Designing an antibody Fv against the RlmKL THUMP domain

The target is the THUMP domain of ribosomal RNA large subunit methyltransferase K/L from Pseudomonas savastanoi pv. phaseolicola.

Target sequence: TAYRLCLWSRLANRVLLVLKRFPMKDAEDLYHGVLDVEWQDHLESDGTIAVEFSGHGSGIDNTHFGALKVKDAIVDKLRTPDGERPSVDKINPDLRVHLRLDRGEAILSLDL

Starting heavy and light chains, each numbered sequentially: VH: QVQLVQSGAEVKKPGSSVKVSCKASGYTFTNYYINWVRQAPGQGLEWMGRVMSIIGKTDYAEKFKKRVTITADKSTSTAYMELSSLRSEDTAVYYCARSLGPRGRFDYWGQGTLVTVSS VL: EIVLTQSPDFQSVTPKEKVTITCSANSAVNRMYWYQQKPDQSPKLWVHGRGILASGVPSRFSGSGSGTDFTLTINSLEAEDAATYYCHHSSNSSSTFGGGTKVEIK

Structure prediction before any mutation:
């Protein structure tokens, strides 16, 4: 919440809002780095998400596994006492989340 | 505590315009849309449109598209709805309500602004 | 464009009896919100999009349904539940409400 940037990518025709950059050595670092974001500012607990993970390293060489870790952190942050939680919609989500792993640094963004 | 506080009641003549304000407090204004919903006497709720507070993007209901303008002023955390070419059928209570995204629930509502259109 | 058809328009119900309100969409939706509105008051969020009750809503209320057909149920009507109830769906470009169901105590 302290820092946001908008980035243009002509190759992807994307506008990305960077939420956080953090170092990570493994999947636990990824999970906690994502968990610390105030997801309630971006998504309601009955909303839907899609997560894209790109890059490799830091013990993550399967982008599907990386994407699931990011999703797990978001869901765990937003789970209510009544059991309400976000669900995945890869086609038409409320929020598209991108995690890019580059030389041991995670760059967490929203795809606007 | 989240609040949406609207401007006071107005009486207008047919053919004129009205601009209703909705001042937000208690939350980060730019994280939310402000929706406008009206309710004619004895009738149901009717969505008019909304504005994405951070960039000013709007969506309007087709019925109102040619007559409504919805704006947001980030510096004052205030949204506005202006309805032009008023008719007697526009007599209603006008509400603002916030939603986190375009598909989100309306969790907080303003108190309503009665607009009466009469000769 | 999603159109929501609410039924019935009006119910007068004996205290402690069950109230059933339906909301039908003209095409499938994955979330339906419900609001309670009392006379001279703003609407209040009552049921979240997949049927979980909003904070402070009594457990005698329940929201259910999927696809095109959604239901708000009050399993034992209390006097304070007399109000008008609206279903609501919101999409990327538009938002729509059902016509409302007024519930009164008989």
């Amino acid at each position: 919440t302290a820092y946001r940037l908008c980035l243009w990518s002509r190759l992807a025709n994307r506008v990305l809002l960077v939420l956080k950059r953090f170092p990570m050595k493994d999947a636990e670092d990824l999970y906690h780095g994502v968990l610390d974001v105030e997801w309630q500012d971006h998504l309601e607990s009955d909303g839907t998400i899609a997560v894209e993970f790109s890059g490799h390293g830091s013990g993550i060489d399967n982008t599907h596994f990386g994407a699931l870790k990011v999703k797990d952190a978001i869901v765990d942050k937003l789970r209510t006492p009544d059991g309400e939680r976000p669900s995945v919609d890869k086609i038409n989500p409320d929020l598209r989340v991108h995690l890019r792993l580059d030389r041991g640094e995670a760059i967490l963004s929203l795809d606007l | 505590q989240v609040q949406l506080v609207q401007s006071g009641a107005e009486v207008k003549k047919p053919g004129s315009s009205v601009k209703v304000s909705c001042k937000a407090s208690g939350y980060t204004f730019t994280n939310y849309y402000i929706n406008w919903v009206r309710q004619a006497p004895g009738q149901g709720l009717e969505w008019m449109g909304r504005v994405m507070s951070i960039i000013g993007k709007t969506d309007y209901a087709e019925k109102f598209k040619k007559r409504v303008t919805i704006t947001a002023d980030k510096s004052t955390s205030t949204a506005y709805m202006e309805l032009s070419s008023l008719r007697s059928e526009d007599t209603a209570v006008y509400y603002c309500a916030r939603s986190l995204g375009p598909r989100g629930r309306f969790d907080y509502w303003g108190q309503g602004t009665l607009v009466t259109v009469s000769s | 464009e999603i159109v929501l058809t609410q039924s019935p328009d009006f119910q007068s119900v004996t205290p402690k009896e069950k109230v059933t309100i339906t909301c039908s969409a003209n095409s499938a939706v994955n979330r339906m919100y419900w609001y309670q509105q009392k006379p001279d008051q703003s609407p209040k969020l009552w049921v979240h999009g997949r049927g979980i009750l909003a904070s402070g809503v009594p457990s005698r209320f329940s929201g259910s349904g999927s696809g095109t057909d959604f239901t708000l149920t009050i399993n034992s009507l209390e006097a304070e539940d007399a109000a008008t109830y609206y279903c609501h769906h919101s999409s990327n470009s538009s938002s729509t409400f059902g016509g409302g169901t007024k519930v009164e105590i008989k």

Every structure and binding effect described here is a computed prediction rather than a measurement.

The first trial makes heavy L100R and light I52V in the starting design. Predicted affinity is far lower, and the variant has no reliable pose. Heavy Leu100, in CDR-H3, lies against target Asp41, His42, Leu43 and Glu44, while light Ile52 rests on target Glu84. Arginine might seem suited to such acidic surroundings, but nonpolar packing may matter more here. The starting design remains the current lead.

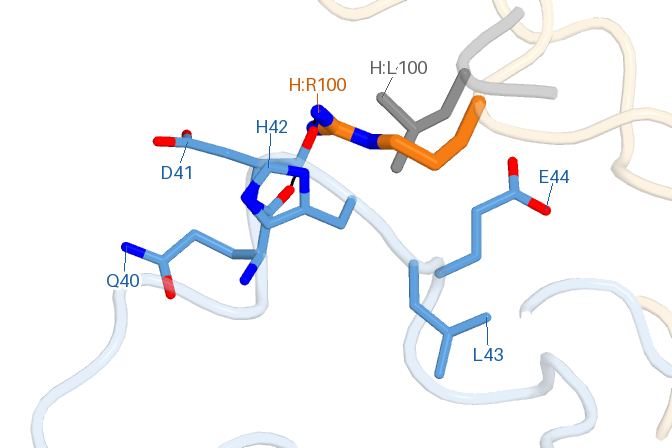
Heavy L100R beside target Gln40 to Glu44, with the old side chain gray, the new one orange and target residues blue. The close-ups each come from a single predicted structure, whose polar contacts are dashed; the text counts only contacts that most of the models share.

Trial 2 pairs heavy G104H with light I52L, and predicted affinity falls steeply, with no dependable placement on the target. Heavy Gly104 only grazes target Glu44, yet there may be little room for a ring. The light swap could also disturb packing on target Glu84.

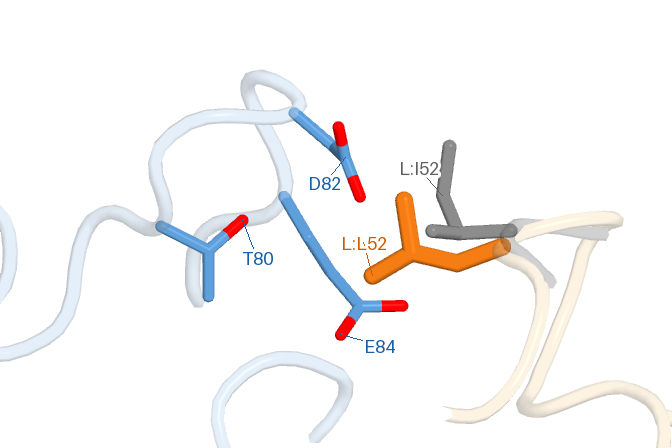
Light I52L, overlaid on the earlier pose, near target Asp82 and Glu84.

With heavy R103I and G104D in trial 3, predicted affinity is much lower and the pose is uncertain. Heavy Arg103 forms a salt bridge with target Asp94 and hydrogen bonds to the backbone of target Asn92 and Pro93. Isoleucine can do neither, and the added aspartate may be repelled by target Glu44.

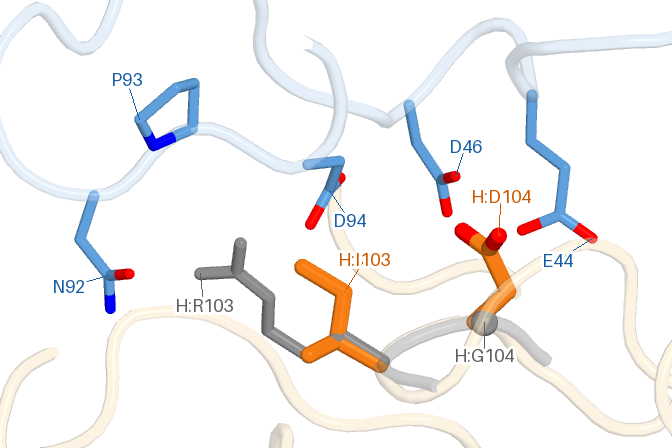
Heavy R103I and G104D, overlaid on the earlier pose, near target Glu44, Asn92 and Asp94.

Trial 4 combines heavy M52K with light Y33H. Predicted affinity increases. Heavy Lys52 in CDR-H2 brushes target Leu112, where methionine had no steady contact, and light residue 33 gives up a faint contact with target Asp46. The pose shifts: heavy Ile54 and Ile55 settle on target Leu112, and heavy Asn31 hydrogen bonds to the backbone of target Asp41, although heavy Arg103 loses some contacts. The new hydrophobic packing may explain the gain better than either swapped side chain does. This variant becomes the current lead.

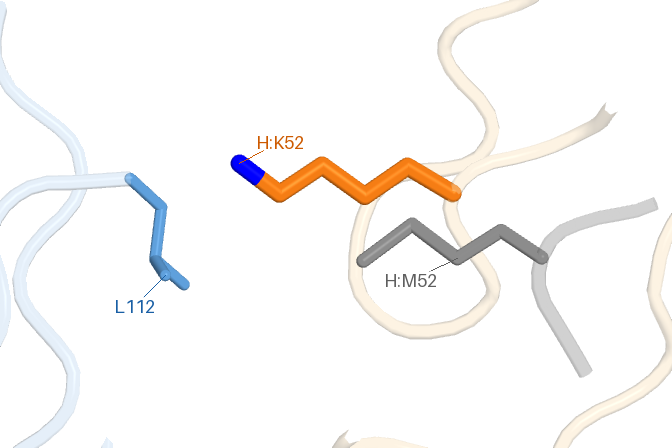
Heavy M52K beside target Leu112.

Trial 5 makes heavy G101T and P102A, and predicted affinity is higher. Where glycine had no lasting contact, heavy Thr101 hydrogen bonds to target Glu44 and packs against it and target Asp94. Threonine offers both a hydroxyl and a small packing surface, which plausibly suits this spot. Heavy Ala102 drops proline's marginal contact with target Asp94. Light Arg31 gains a hydrogen bond to the backbone of target Asp46, while heavy Arg105 loses its salt bridge to target Glu44. Both swaps join the current lead.

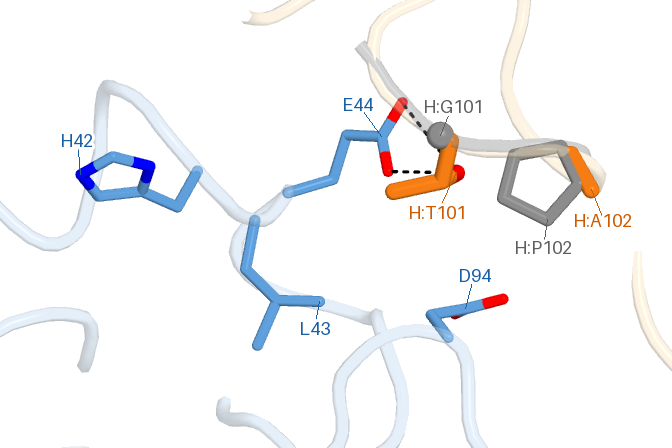
Heavy G101T and P102A near target Leu43, Glu44 and Asp94.

Heavy T101Y and R105K follow in trial 6, where predicted affinity decreases. Heavy Tyr101 packs on target Leu43 and Asp94 but lacks threonine's hydrogen bond to target Glu44. Heavy Lys105 forms a salt bridge with that glutamate, yet heavy Asp107 now sits close to it too, like charge against like. Several packing contacts also go, so the new bridge apparently cannot cover the losses. Neither swap is kept.

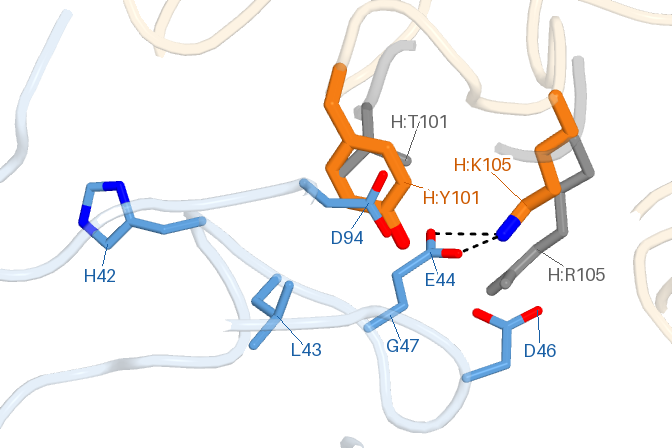
Heavy T101Y and R105K near target Leu43, Glu44 and Asp94.

Trial 7 brings heavy R103L and R105S. Predicted affinity drops sharply, and no trustworthy pose emerges. These arginines of CDR-H3 meet target Asp94 and Glu44 respectively, so removing both probably spoils the charge match with this acidic surface.

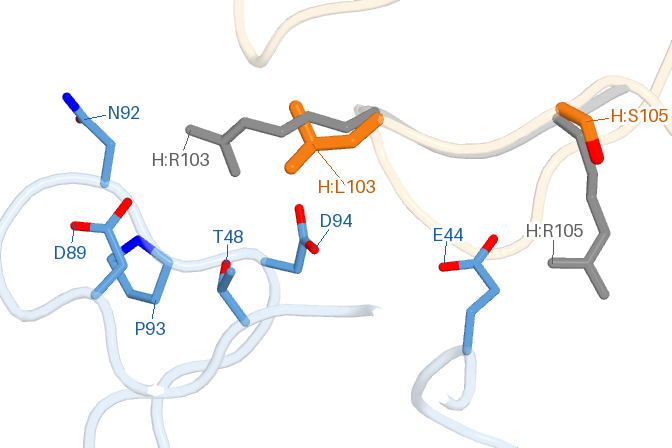
Heavy R103L and R105S, overlaid on the earlier pose, near target Glu44 and Asp94.

For heavy I54R with T101G, in trial 8, predicted affinity is far lower. Heavy Arg54 still packs on target Leu112, but heavy Ile55 no longer does, and glycine forfeits threonine's contacts with target Glu44 and Asp94. Heavy Arg105 regains its bridge to target Glu44, evidently too little to offset losses in two loops.

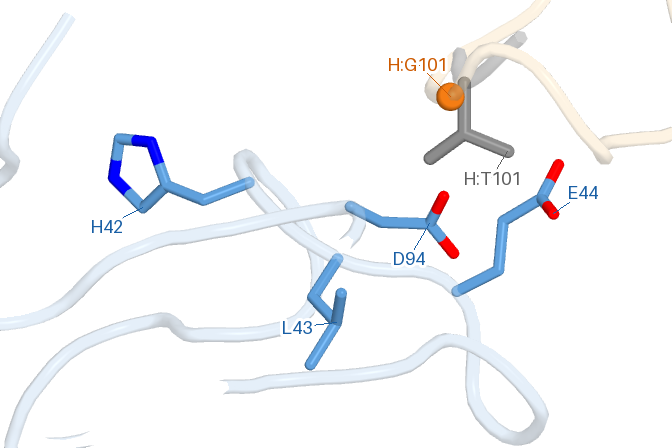
Heavy T101G near target Glu44 and Asp94.

Trial 9 introduces heavy N31Y and G104R. Predicted affinity decreases greatly, and the pose is unreliable. Tyrosine may be too large to preserve heavy Asn31's hydrogen bond to the backbone of target Asp41, and arginine may crowd CDR-H3 beside target Glu44.

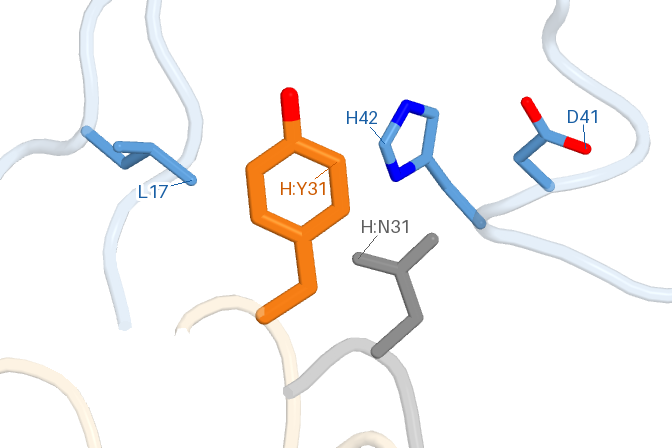
Heavy N31Y near target Leu17, Asp41 and His42.

In trial 10, heavy G104S and light N92M leave predicted affinity about the same. Heavy Ser104 hydrogen bonds to target Glu44 and heavy Arg105 bridges to it, but heavy Thr101 lets go, so the glutamate seems merely to trade partners. Light Met92, like the asparagine before it, only skims the target around Asn92. The current lead stands.

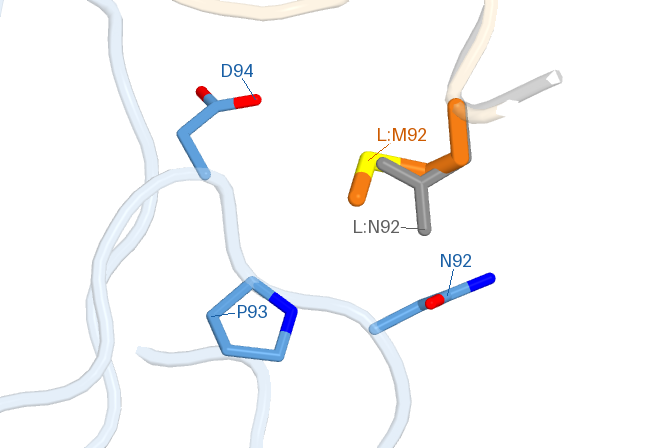
Light N92M near target Asn92, Pro93 and Asp94.

Trial 11 tests heavy I54W and R105N. Predicted affinity is much lower, with no convincing pose. Tryptophan may be too bulky for isoleucine's place on target Leu112, while asparagine removes both reach and positive charge beside target Glu44.

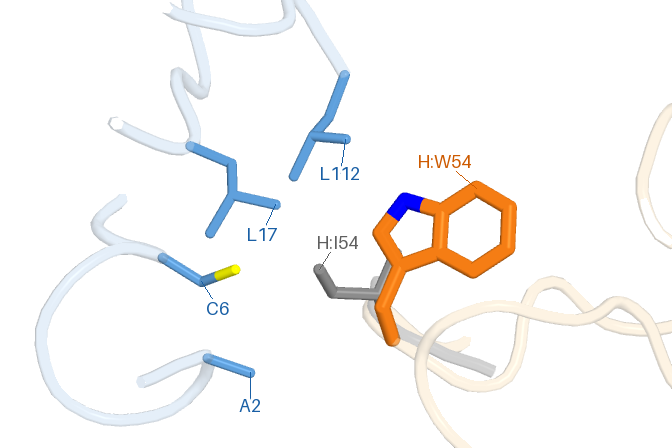
Heavy I54W, overlaid on the earlier pose, near target Leu17 and Leu112.

Trial 12 makes heavy L100I and light H33Y, and predicted affinity increases. Heavy Ile100 keeps leucine's packing on target His42, Leu43 and Glu44 and adds a backbone hydrogen bond to Glu44. It leaves target Asp41, which now takes a hydrogen bond from heavy Tyr32 and packs against heavy Asn31, whose own hydrogen bond is lost. Heavy Lys52 packs on target Leu112, and the restored light Tyr33 again grazes target Asp46. Isoleucine's earlier branch point may seat the loop better, though neither swap is tested alone. Both enter the current lead.

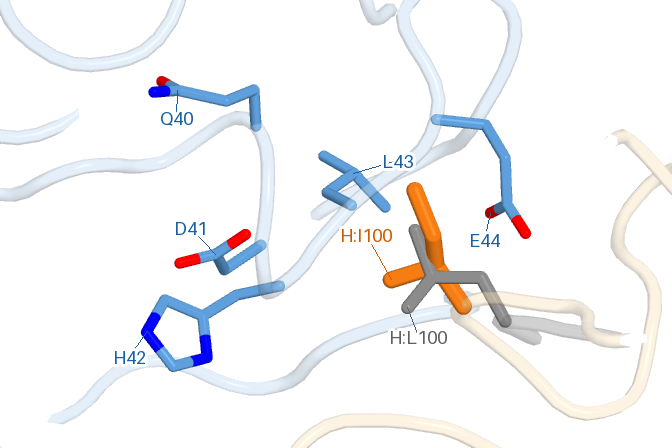
Heavy L100I beside target Gln40 to Glu44.

Heavy S99R and R103A make up trial 13. Predicted affinity falls a long way, and the pose is in doubt. Alanine cannot reproduce heavy Arg103's bonds to target Asn92, Pro93 and Asp94. An arginine at heavy 99, where serine hardly reaches target Glu44, preserves the net charge, suggesting that placement matters more than the total.

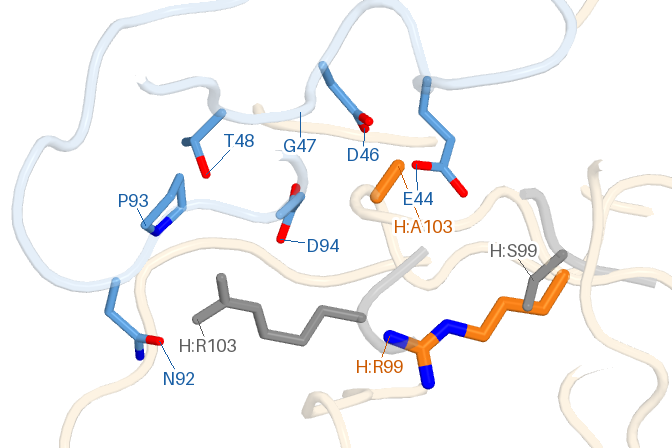
Heavy S99R and R103A, overlaid on the earlier pose, near target Glu44, Asn92 and Asp94.

With heavy I55M and G104R in trial 14, predicted affinity is far lower and no firm pose is found. Flexible methionine may pack less well on target Leu112 than isoleucine does. Every variant with a residue larger than serine at heavy 104 has lost its pose, which suggests limited room, although each carried a second swap.

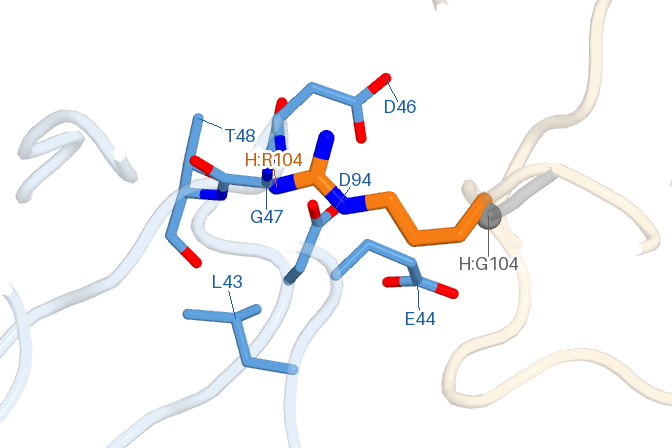
Heavy G104R, overlaid on the earlier pose, near target Glu44 and Asp46.

Trial 15 combines heavy R103K with light R31W, and predicted affinity decreases sharply. Heavy Lys103 keeps a hydrogen bond to the backbone of target Asn92, but its salt bridge goes to target Asp89 instead of Asp94. Light Trp31 makes no steady contact, where arginine bridged to target Asp94 and hydrogen bonded to target Asp46. Losing both bridges to Asp94 is a likely cause.

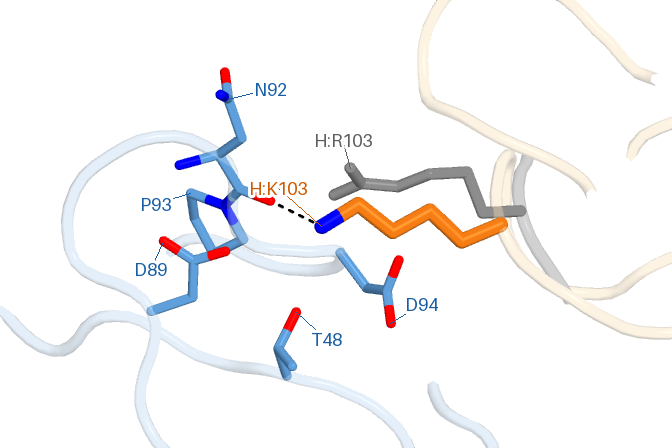
Heavy R103K near target Asp89, Asn92 and Asp94.

The best design is the one from trial 12, carrying heavy M52K, L100I, G101T and P102A with the original light chain. Its predicted affinity is far higher than that of the start, and its interface is modelled with confidence.

Final sequences: VH: QVQLVQSGAEVKKPGSSVKVSCKASGYTFTNYYINWVRQAPGQGLEWMGRVKSIIGKTDYAEKFKKRVTITADKSTSTAYMELSSLRSEDTAVYYCARSITARGRFDYWGQGTLVTVSS VL: EIVLTQSPDFQSVTPKEKVTITCSANSAVNRMYWYQQKPDQSPKLWVHGRGILASGVPSRFSGSGSGTDFTLTINSLEAEDAATYYCHHSSNSSSTFGGGTKVEIK

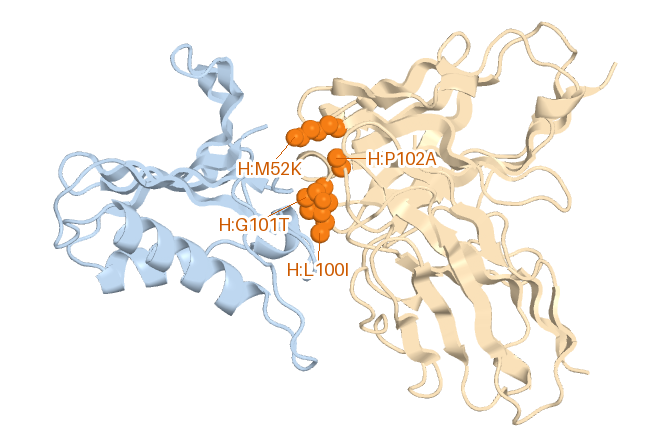
The final complex, with the target pale blue, the binder pale orange and side chains that differ from the start as orange spheres.

On this target, the predictions favor precisely placed arginines facing the acidic loops: heavy Arg103 and light Arg31 at target Asp94, heavy Arg105 at target Asp46 and Glu84, and light Arg50 bonding to the backbone around target Asp46. Light His48 and Ile52 also cover target Glu84. Along target His42 to Glu44 they favor a branched aliphatic residue at heavy 100 and a small hydrogen bond donor at heavy 101, with heavy Asn31 and Tyr32 meeting target Asp41. Target Leu112 suits the isoleucines at heavy 54 and 55, alongside heavy Lys52.

Since all swaps came in pairs, these preferences are inferences. The predictions argue against replacing the interface arginines, putting anything larger than serine at heavy 104, or adding bulk or charge where aliphatic side chains already pack.